Q: The target is a cupin domain-containing protein.

Target sequence: MSATSILPTNREWFRHLISGRPHQVIGGPDDPYLRRWYLIPRNPLINVYLHQFLRSDDDRALHDHPWWFVSLILRGEYEEITGRYSENAKLRRRGSIAFRPAEWRHRVQLTRRPVPGRSIIEWPELPCWTLIVTGRRTRSWGFWCPNWVRSQYTRHGWERDGERFIHWRDFGDAGCGEIDES

Starting minibinder: MKKKKFLYVVFQRMREKDSDDIKIVGAIKMVDDKEDLEKFLLKKYKEVEEENNKESSKWLYYYTVEGYRIR

Predicted starting complex, target first:
Amino acid sequence: MSATSILPTNREWFRHLISGRPHQVIGGPDDPYLRRWYLIPRNPLINVYLHQFLRSDDDRALHDHPWWFVSLILRGEYEEITGRYSENAKLRRRGSIAFRPAEWRHRVQLTRRPVPGRSIIEWPELPCWTLIVTGRRTRSWGFWCPNWVRSQYTRHGWERDGERFIHWRDFGDAGCGEIDES
Amino acid sequence: MKKKKFLYVVFQRMREKDSDDIKIVGAIKMVDDKEDLEKFLLKKYKEVEEENNKESSKWLYYYTVEGYRIR
């Protein structure tokens, strides 16, 4: 038997749940991105999570998922960005329910509260609470990065020409990599 | 050693006041300097301020930024 990942026992899961502390904090304690509570013990068939988004998804790429999911906005709102080149968006508000297949590419962008005199990238993002139900893991997942190339046909001198997939394990600090200026 | 360069891509968003649908005008500006980016955004918000404040306006305009590292 190979070394196995350590999963919480049902007792550990329940203790965490009644404590009110999240079972998982993505992005670390100093700059958390997503807090996650397991509303049932994690298992390979179906999971129910309470999410608190504290920051938007990485703005460089849309991602897909290893499972289908159903999402309900409990509090707050976010823009769901979609489209091959991030060209579509829809505002999801409290009460919105949506089903997404595993291959659905999106990213979550929290709305920001404008602060006069500050850069938009420094405006605080407003948290959003969601309930999600996920199915079985059926695939690997990652990020779909657009390829930016120089163009004489656009006013700003750039256009998107295709995309590349980067497995989630490889996306980390490198993200989509660097744009080739040539 | 060269300084890291970023390409900042600014998108204009238009949200219909009576709908959750958002229309995104593709890239409207790309800059490689953060200070120029901030000046551009300030200018754009001033340009749309009157229209956004109109009660009769159909659209709310706002801007988002995506950053990409350049080799």
């Amino acid at each position: 038997m190979s070394a196995t990942s350590i999963l919480p026992t049902n007792r550990e899961w329940f203790r965490h749940l009644i404590s009110g502390r999240p079972h998982q904090v993505i992005g670390g304690p100093d700059d958390p991105y997503l807090r996650r509570w397991y509303l049932i013990p994690r298992n390979p068939l179906i999971n129910v999570y309470l999410h608190q988004f504290l920051r938007s998804d990485d703005d460089r790429a849309l991602h897909d998922h290893p499972w289908w999911f159903v999402s309900l906005i409990l509090r707050g709102e976010y823009e769901e960005i979609t489209g091959r080149y991030s060209e579509n968006a829809k505002l999801r508000r409290r009460g919105s329910i949506a089903f997404r297949p595993a291959e659905w590419r999106h990213r979550v962008q929290l709305t920001r509260r404008p602060v006069p005199g500050r850069s938009i990238i420094e405006w605080p993002e407003l948290p959003c609470w969601t309930l999600i139900v996920t199915g079985r893991r059926t695939r690997s997942w990652g990020f779909w990065c657009p390829n930016w190339v120089r163009s004489q046909y656009t006013r700003h001198g750039w256009e998107r020409d295709g995309e590349r997939f980067i497995h989630w394990r490889d996306f980390g600090d490198a993200g989509c990599g660097e744009i080739d200026e040539s | 050693m060269k300084k890291k360069k970023f390409l900042y891509v600014v998108f204009q968003r238009m949200r219909e006041k009576d709908s959750d649908d958002i229309k995104i005008v593709g890239a409207i500006k790309m800059v490689d300097d953060k200070e120029d980016l901030e000046k551009f955004l300030l200018k754009k918000y001033k340009e749309v301020e009157e229209e956004n404040n109109k009660e009769s306006s159909k659209w709310l305009y706002y801007y988002t930024v995506e950053g990409y590292r350049i080799r």

A: All structures and binding outcomes here are predictions, untested by experiment.

Q: The first trial is I70L/R71K. The binder's Ile70 rests against target Glu181, while Arg71 touches Glu178 and pairs backbones with Ile179. Would you expect this to destabilise the complex?

A: No, predicted stability stays about the same, so the starting design remains the parent sequence. Leu70 adds contact with target Ile179 and Lys71 with Asp180. The backbone pairing survives, which may explain the tolerance.

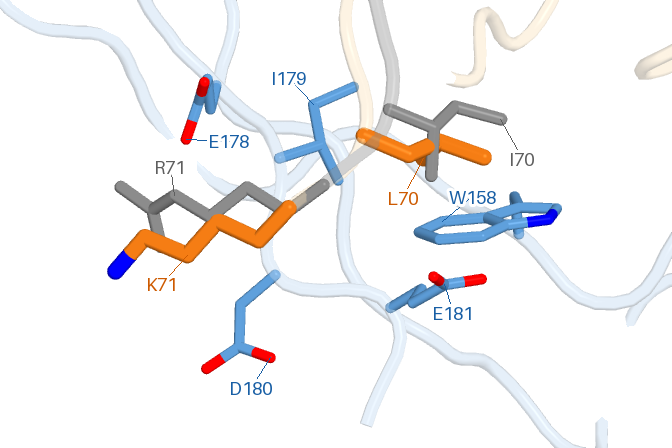
I70L/R71K beside target Glu178 to Glu181, with old side chains gray, new ones orange and target residues blue. In every panel, a dashed line is a polar contact in that particular model; a bond that most other predictions lack is treated as absent in the text.

Q: Could Y45Q/G67T give a tighter hold? Tyr45, on the binder's helix, lies against target Ile120 and Trp123; Gly67, in its fourth strand, grazes Asp59 and Arg60.

A: Yes, a far tighter predicted hold, and this becomes the parent sequence. Gln45 hydrogen-bonds to the backbone of target Arg118 and Ile120, and Thr67's backbone bonds to Asp59. Binder Leu41 and Leu42 also gain contacts nearby. The slimmer glutamine may seat the helix better, and threonine suits strands, but their contributions cannot be separated.

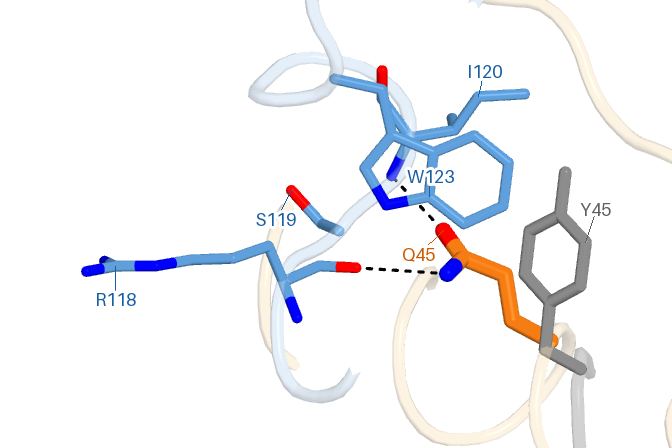
Y45Q beside target Arg118, Ser119, Ile120 and Trp123.

Q: Does K5M/E38D favour binding or disfavour it? Binder Lys5 forms a salt bridge with target Glu181, and Glu38 touches Ile121 near the like-charged Glu122.

A: Neither, the prediction suggests, so the parent sequence stays. Met5 loses the bridge, while Asp38 hydrogen-bonds to target Ser119 and remains near Glu122. Either the bridge matters little or the changes offset each other.

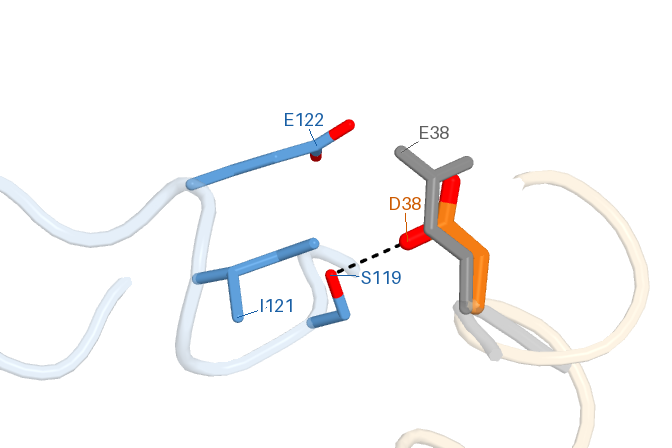
E38D beside target Ser119, Ile121 and Glu122.

Q: Is L37Y/Y68T a stronger or weaker binder than the parent sequence? Leu37 touches target Ile121; Tyr68 contacts Arg60, Ile179 and Trp148, hydrogen-bonding to the last.

A: Far weaker by prediction, and it is dropped. No reliable bound arrangement emerges, so contacts cannot explain the result. A bulky Tyr37 might crowd the helix, or Thr68 might fit poorly.

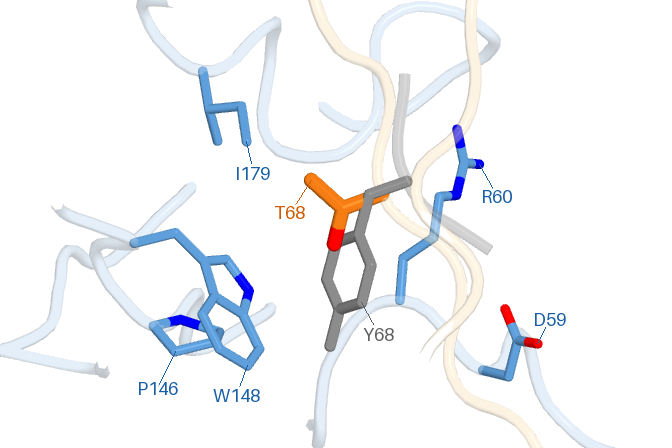
Y68T beside target Arg60, Trp148 and Ile179.

Q: Which way does Y63F/T64S shift predicted affinity? The binder's Tyr63 only brushes target Ile120, and Thr64 brushes Gln109.

A: Neither way, and neither mutation is kept. Both replacements remain marginal contacts, so the lost hydroxyl and methyl groups probably contribute little.

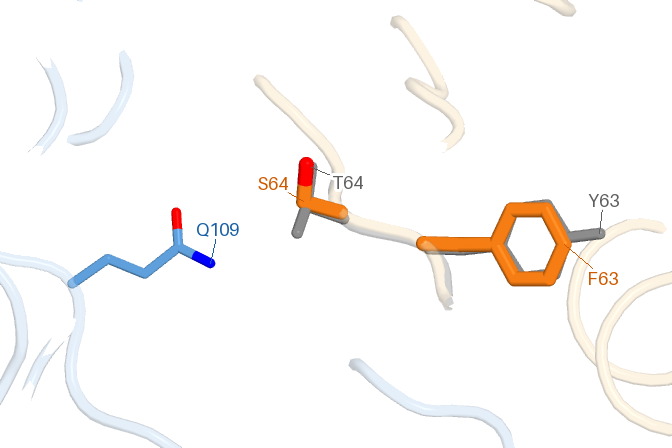
Y63F/T64S beside target Gln109.

Q: Would you expect D20K/M30S/L42A/Y62K to destabilise the complex? Binder Asp20 pairs backbones with target Leu91 and forms a salt bridge with Arg93. Met30 touches Trp148, His156 and Trp158, Leu42 touches Arg118 and Ser119, and Tyr62 hydrogen-bonds to Glu79.

A: Yes, severely in the prediction, so the parent sequence stands. The binder cannot be placed with confidence. Reversing a charge and removing several packing groups could all hurt, but no single mutation can be blamed.

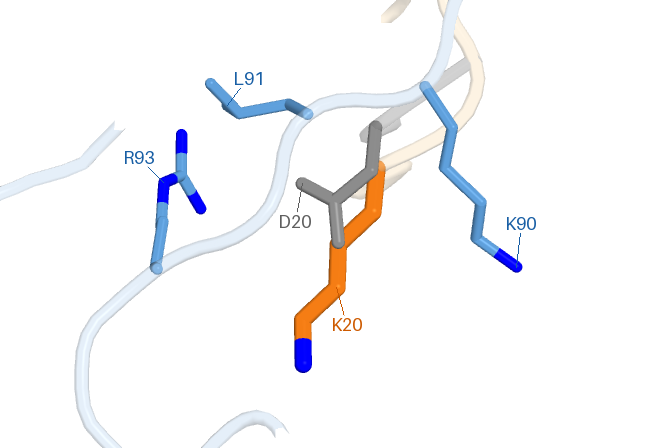
D20K beside target Lys90, Leu91 and Arg93.

Q: Could F11Y/S19G tighten the hold? Phe11, in the binder's first strand, skims target Arg160, and loop residue Ser19 skims Arg93.

A: No, the modelled hold is similar, and the pair is set aside. Tyr11 hydrogen-bonds to Arg160 and Gly19's backbone to Arg93, but binder Ile22 loses its backbone bond to target Ala89, perhaps cancelling the gains.

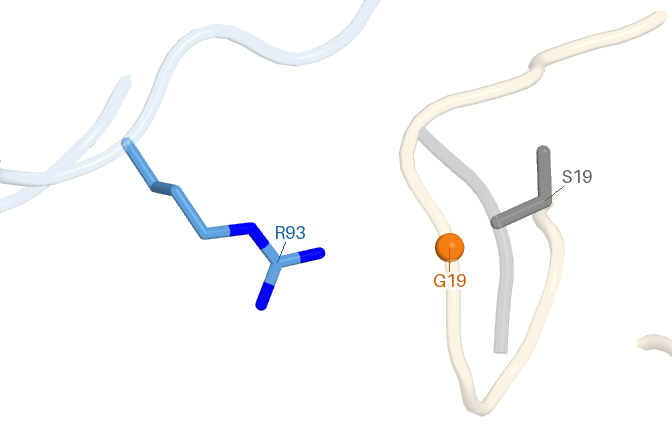
S19G beside target Arg93.

Q: Does M30I/Y68P favour binding or disfavour it? Binder Met30 sits against target Trp148, His156 and Trp158, and Tyr68 against Arg60, Trp148 and Ile179.

A: Neither, as computed, leaving the parent sequence unchanged. Ile30 loses Trp148, while Pro68 retains only that contact. Binder Val9 now meets Trp148, possibly compensating. An aromatic ring at position 68 seems dispensable.

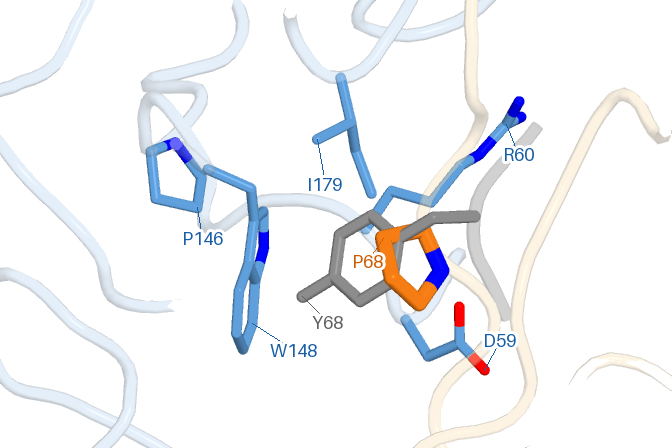
Y68P beside target Arg60, Trp148 and Ile179.

Q: Is R15K/D20K stronger or weaker? The binder's Arg15 lies on target Leu91 near the like-charged Arg93. Asp20 touches Lys90 and Leu91 and forms a salt bridge with Arg93.

A: Weaker in the prediction, so it is discarded. Lys15 scarcely reaches Leu91, and Lys20 keeps only the backbone bond to it. Replacing an acid with a base beside Arg93 plausibly hurts, though lost packing may contribute.

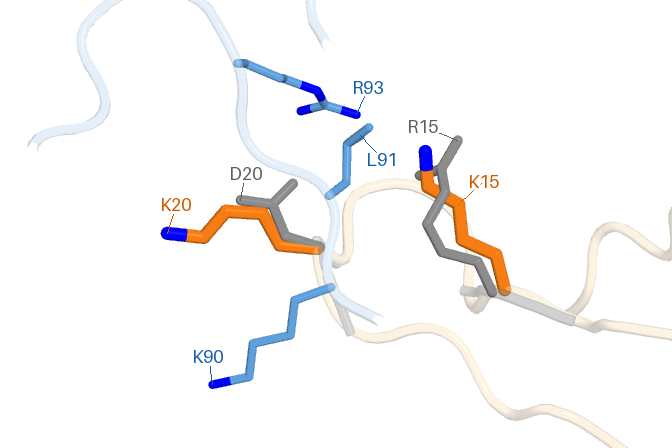
R15K/D20K beside target Lys90, Leu91 and Arg93.

Q: Predict how Y62H/V65N shifts affinity. In the binder's fourth strand, Tyr62 hydrogen-bonds to target Glu79 and Val65 contacts Ile121.

A: Sharply downward, by prediction, and the parent sequence stays. His62 hardly meets Glu79, Asn65 only grazes Asp59 and Ile121, and binder Arg13 loses its hydrogen bond to target Gln109. Histidine may be too short, and asparagine too polar for an isoleucine partner.

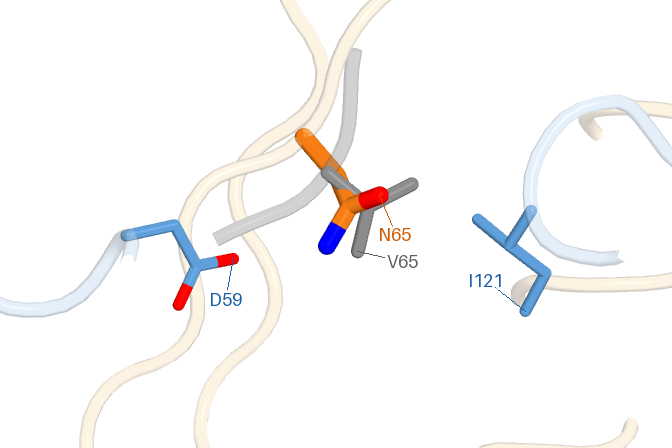
V65N beside target Asp59 and Ile121.

Q: Would you expect K5R/I70L to destabilise the complex? Binder Lys5 forms its salt bridge with target Glu181, and Ile70 now rests on Ile179.

A: No, the complex is likely stabilised, making this the parent sequence. Arg5 keeps the bridge, Leu70 touches both Ile179 and Glu181, and binder Phe11 gains target Trp148. Broader packing may help, though I70L brought no gain alongside R71K earlier, so neither mutation earns sole credit.

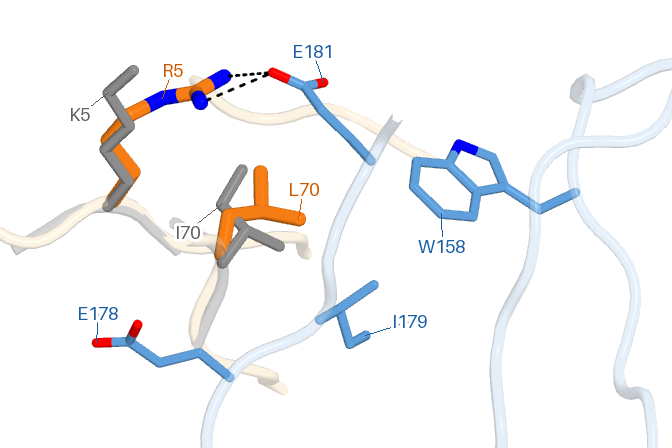
K5R/I70L beside target Ile179 and Glu181.

Q: Could V9M/E50D give a tighter hold? Val9, in the binder's first strand, touches target Trp148; helical Glu50 has no consistent partner.

A: No, the predicted hold stays similar, and neither is retained. Met9 also reaches target His156, but binder Phe11 loses Trp148 and Asp20 loses Lys90, perhaps an even trade. Asp50 has no partner either.

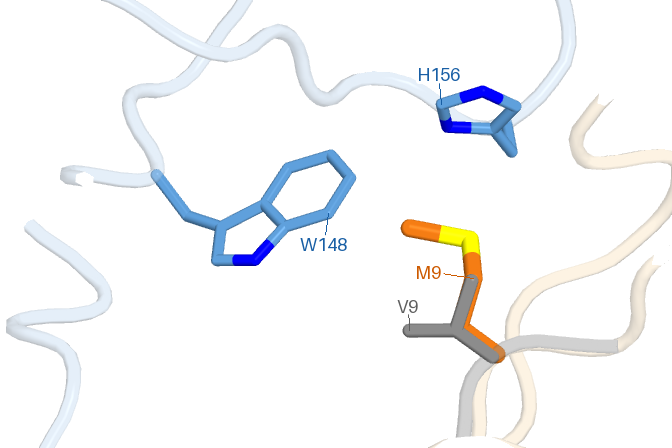
V9M beside target Trp148 and His156.

Q: Does M30F/E51T favour binding or disfavour it? Met30, in the binder's third strand, meets target Trp148, His156 and Trp158; Glu51 makes no lasting contact.

A: Neither, according to the prediction, so the parent sequence holds. Phe30 keeps all three partners, Thr51 finds none, and other contacts come and go. This aromatic patch seems to accept various hydrophobic shapes.

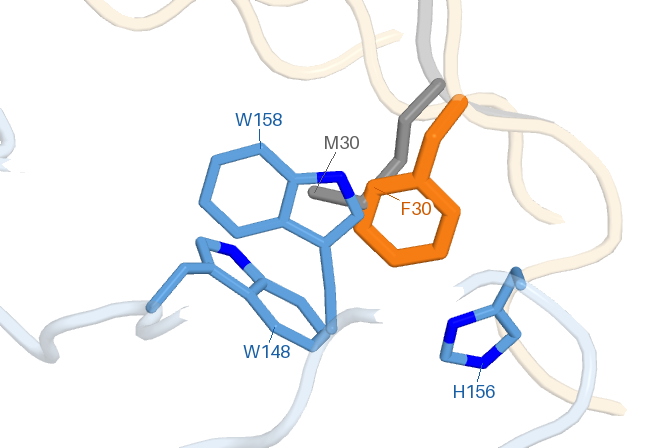
M30F beside target Trp148, His156 and Trp158.

Q: Is R5G/L41N stronger or weaker? Binder Arg5 pairs with target Glu181, and Leu41 nestles against Ser119, Ile120 and Ile121.

A: Predicted to be far weaker, and it is dropped. Gly5 loses the salt bridge, Asn41 retains only Ser119, and binder Gln45 loses its bond to target Arg118. Since K5M/E38D tolerated losing that bridge, the missing isoleucine contacts are the likelier cause.

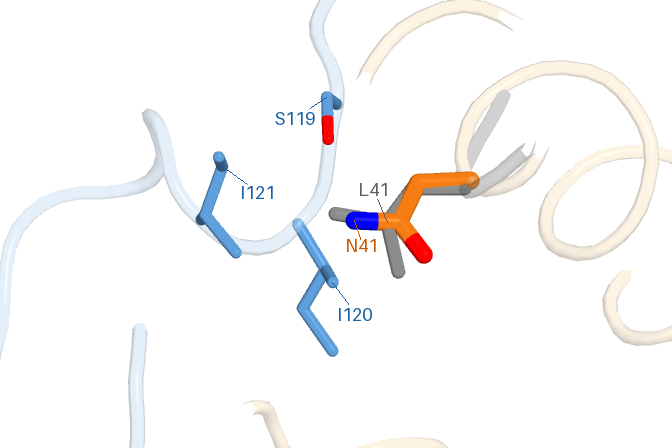
L41N beside target Ser119, Ile120 and Ile121.

Q: Which way does L41K/E66S move affinity? The binder's Leu41 covers target Ser119 to Ile121, while Glu66 touches Asp59 and forms a salt bridge with Arg107.

A: Affinity likely drops steeply, so the parent sequence remains. Lys41 keeps only Ile121, and Ser66 exchanges the bridge for a hydrogen bond to Asp59's backbone. The isoleucines again appear to prefer a nonpolar neighbour, although the lost bridge may also matter.

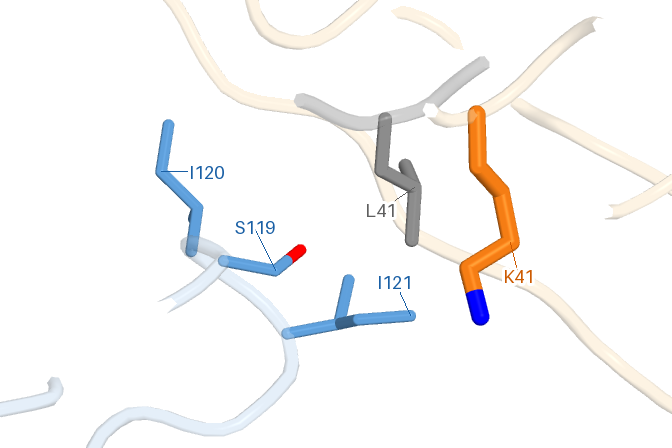
L41K beside target Ser119, Ile120 and Ile121.

Q: Would you expect A27P/M30F/Y68Q/R71K to destabilise the complex? Binder Ala27 touches target His156, and Met30 the aromatic patch. Tyr68 contacts Arg60, Pro146, Trp148 and Ile179; Arg71 pairs backbones with Ile179 and touches Asp180.

A: No, it is likely stabilised, and all four carry forward. Pro27 makes only glancing contacts, and Phe30 keeps the patch. Gln68 hydrogen-bonds to the backbone of target Arg60, while binder Lys71 and Arg69 gain salt bridges with Asp180 and Glu178. These polar links may explain the gain, but no mutation is isolated.

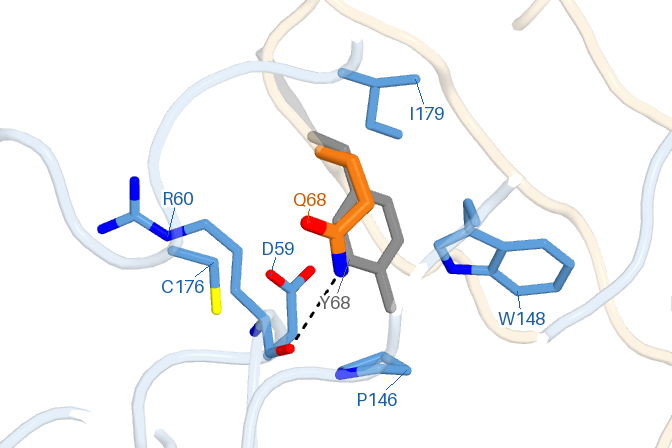
Y68Q beside target Arg60, Pro146, Trp148 and Ile179.

Q: Which design is best overall?

A: That last variant, predicted to bind far better than the start. It carries K5R/A27P/M30F/Y45Q/G67T/Y68Q/I70L/R71K.

Final sequence: MKKKRFLYVVFQRMREKDSDDIKIVGPIKFVDDKEDLEKFLLKKQKEVEEENNKESSKWLYYYTVETQRLK

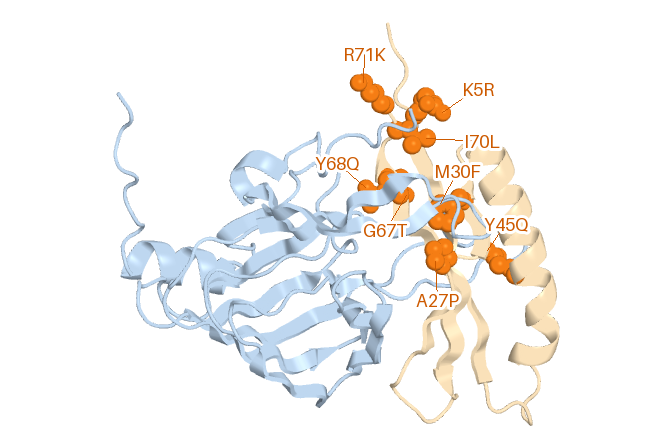
The final complex, with target pale blue, binder pale orange and side chains differing from the start as orange spheres.

Q: What does this target want from a binder?

A: The predictions favour nonpolar side chains at binder positions 37, 41 and 65 against the target's Ile120 and Ile121 patch, with Gln45 bonding to the nearby backbone and Thr67 to Asp59. Position 30 suits methionine, isoleucine or phenylalanine against the aromatic patch, and Gln68 fits beside target Arg60.

They also favour complementary polar partners: binder Asp20 for target Arg93, Arg13 and Tyr62 for Glu79, Glu66 for Arg107, and basic residues at 5, 69 and 71 for the target's acidic tail, with backbone pairing to Leu91 and Ile179.

They discourage polar or charged residues at 41, lysine at 20, replacing Tyr62, asparagine at 65, and the L37Y/Y68T pair. Every trial combines mutations, so these preferences remain inferences.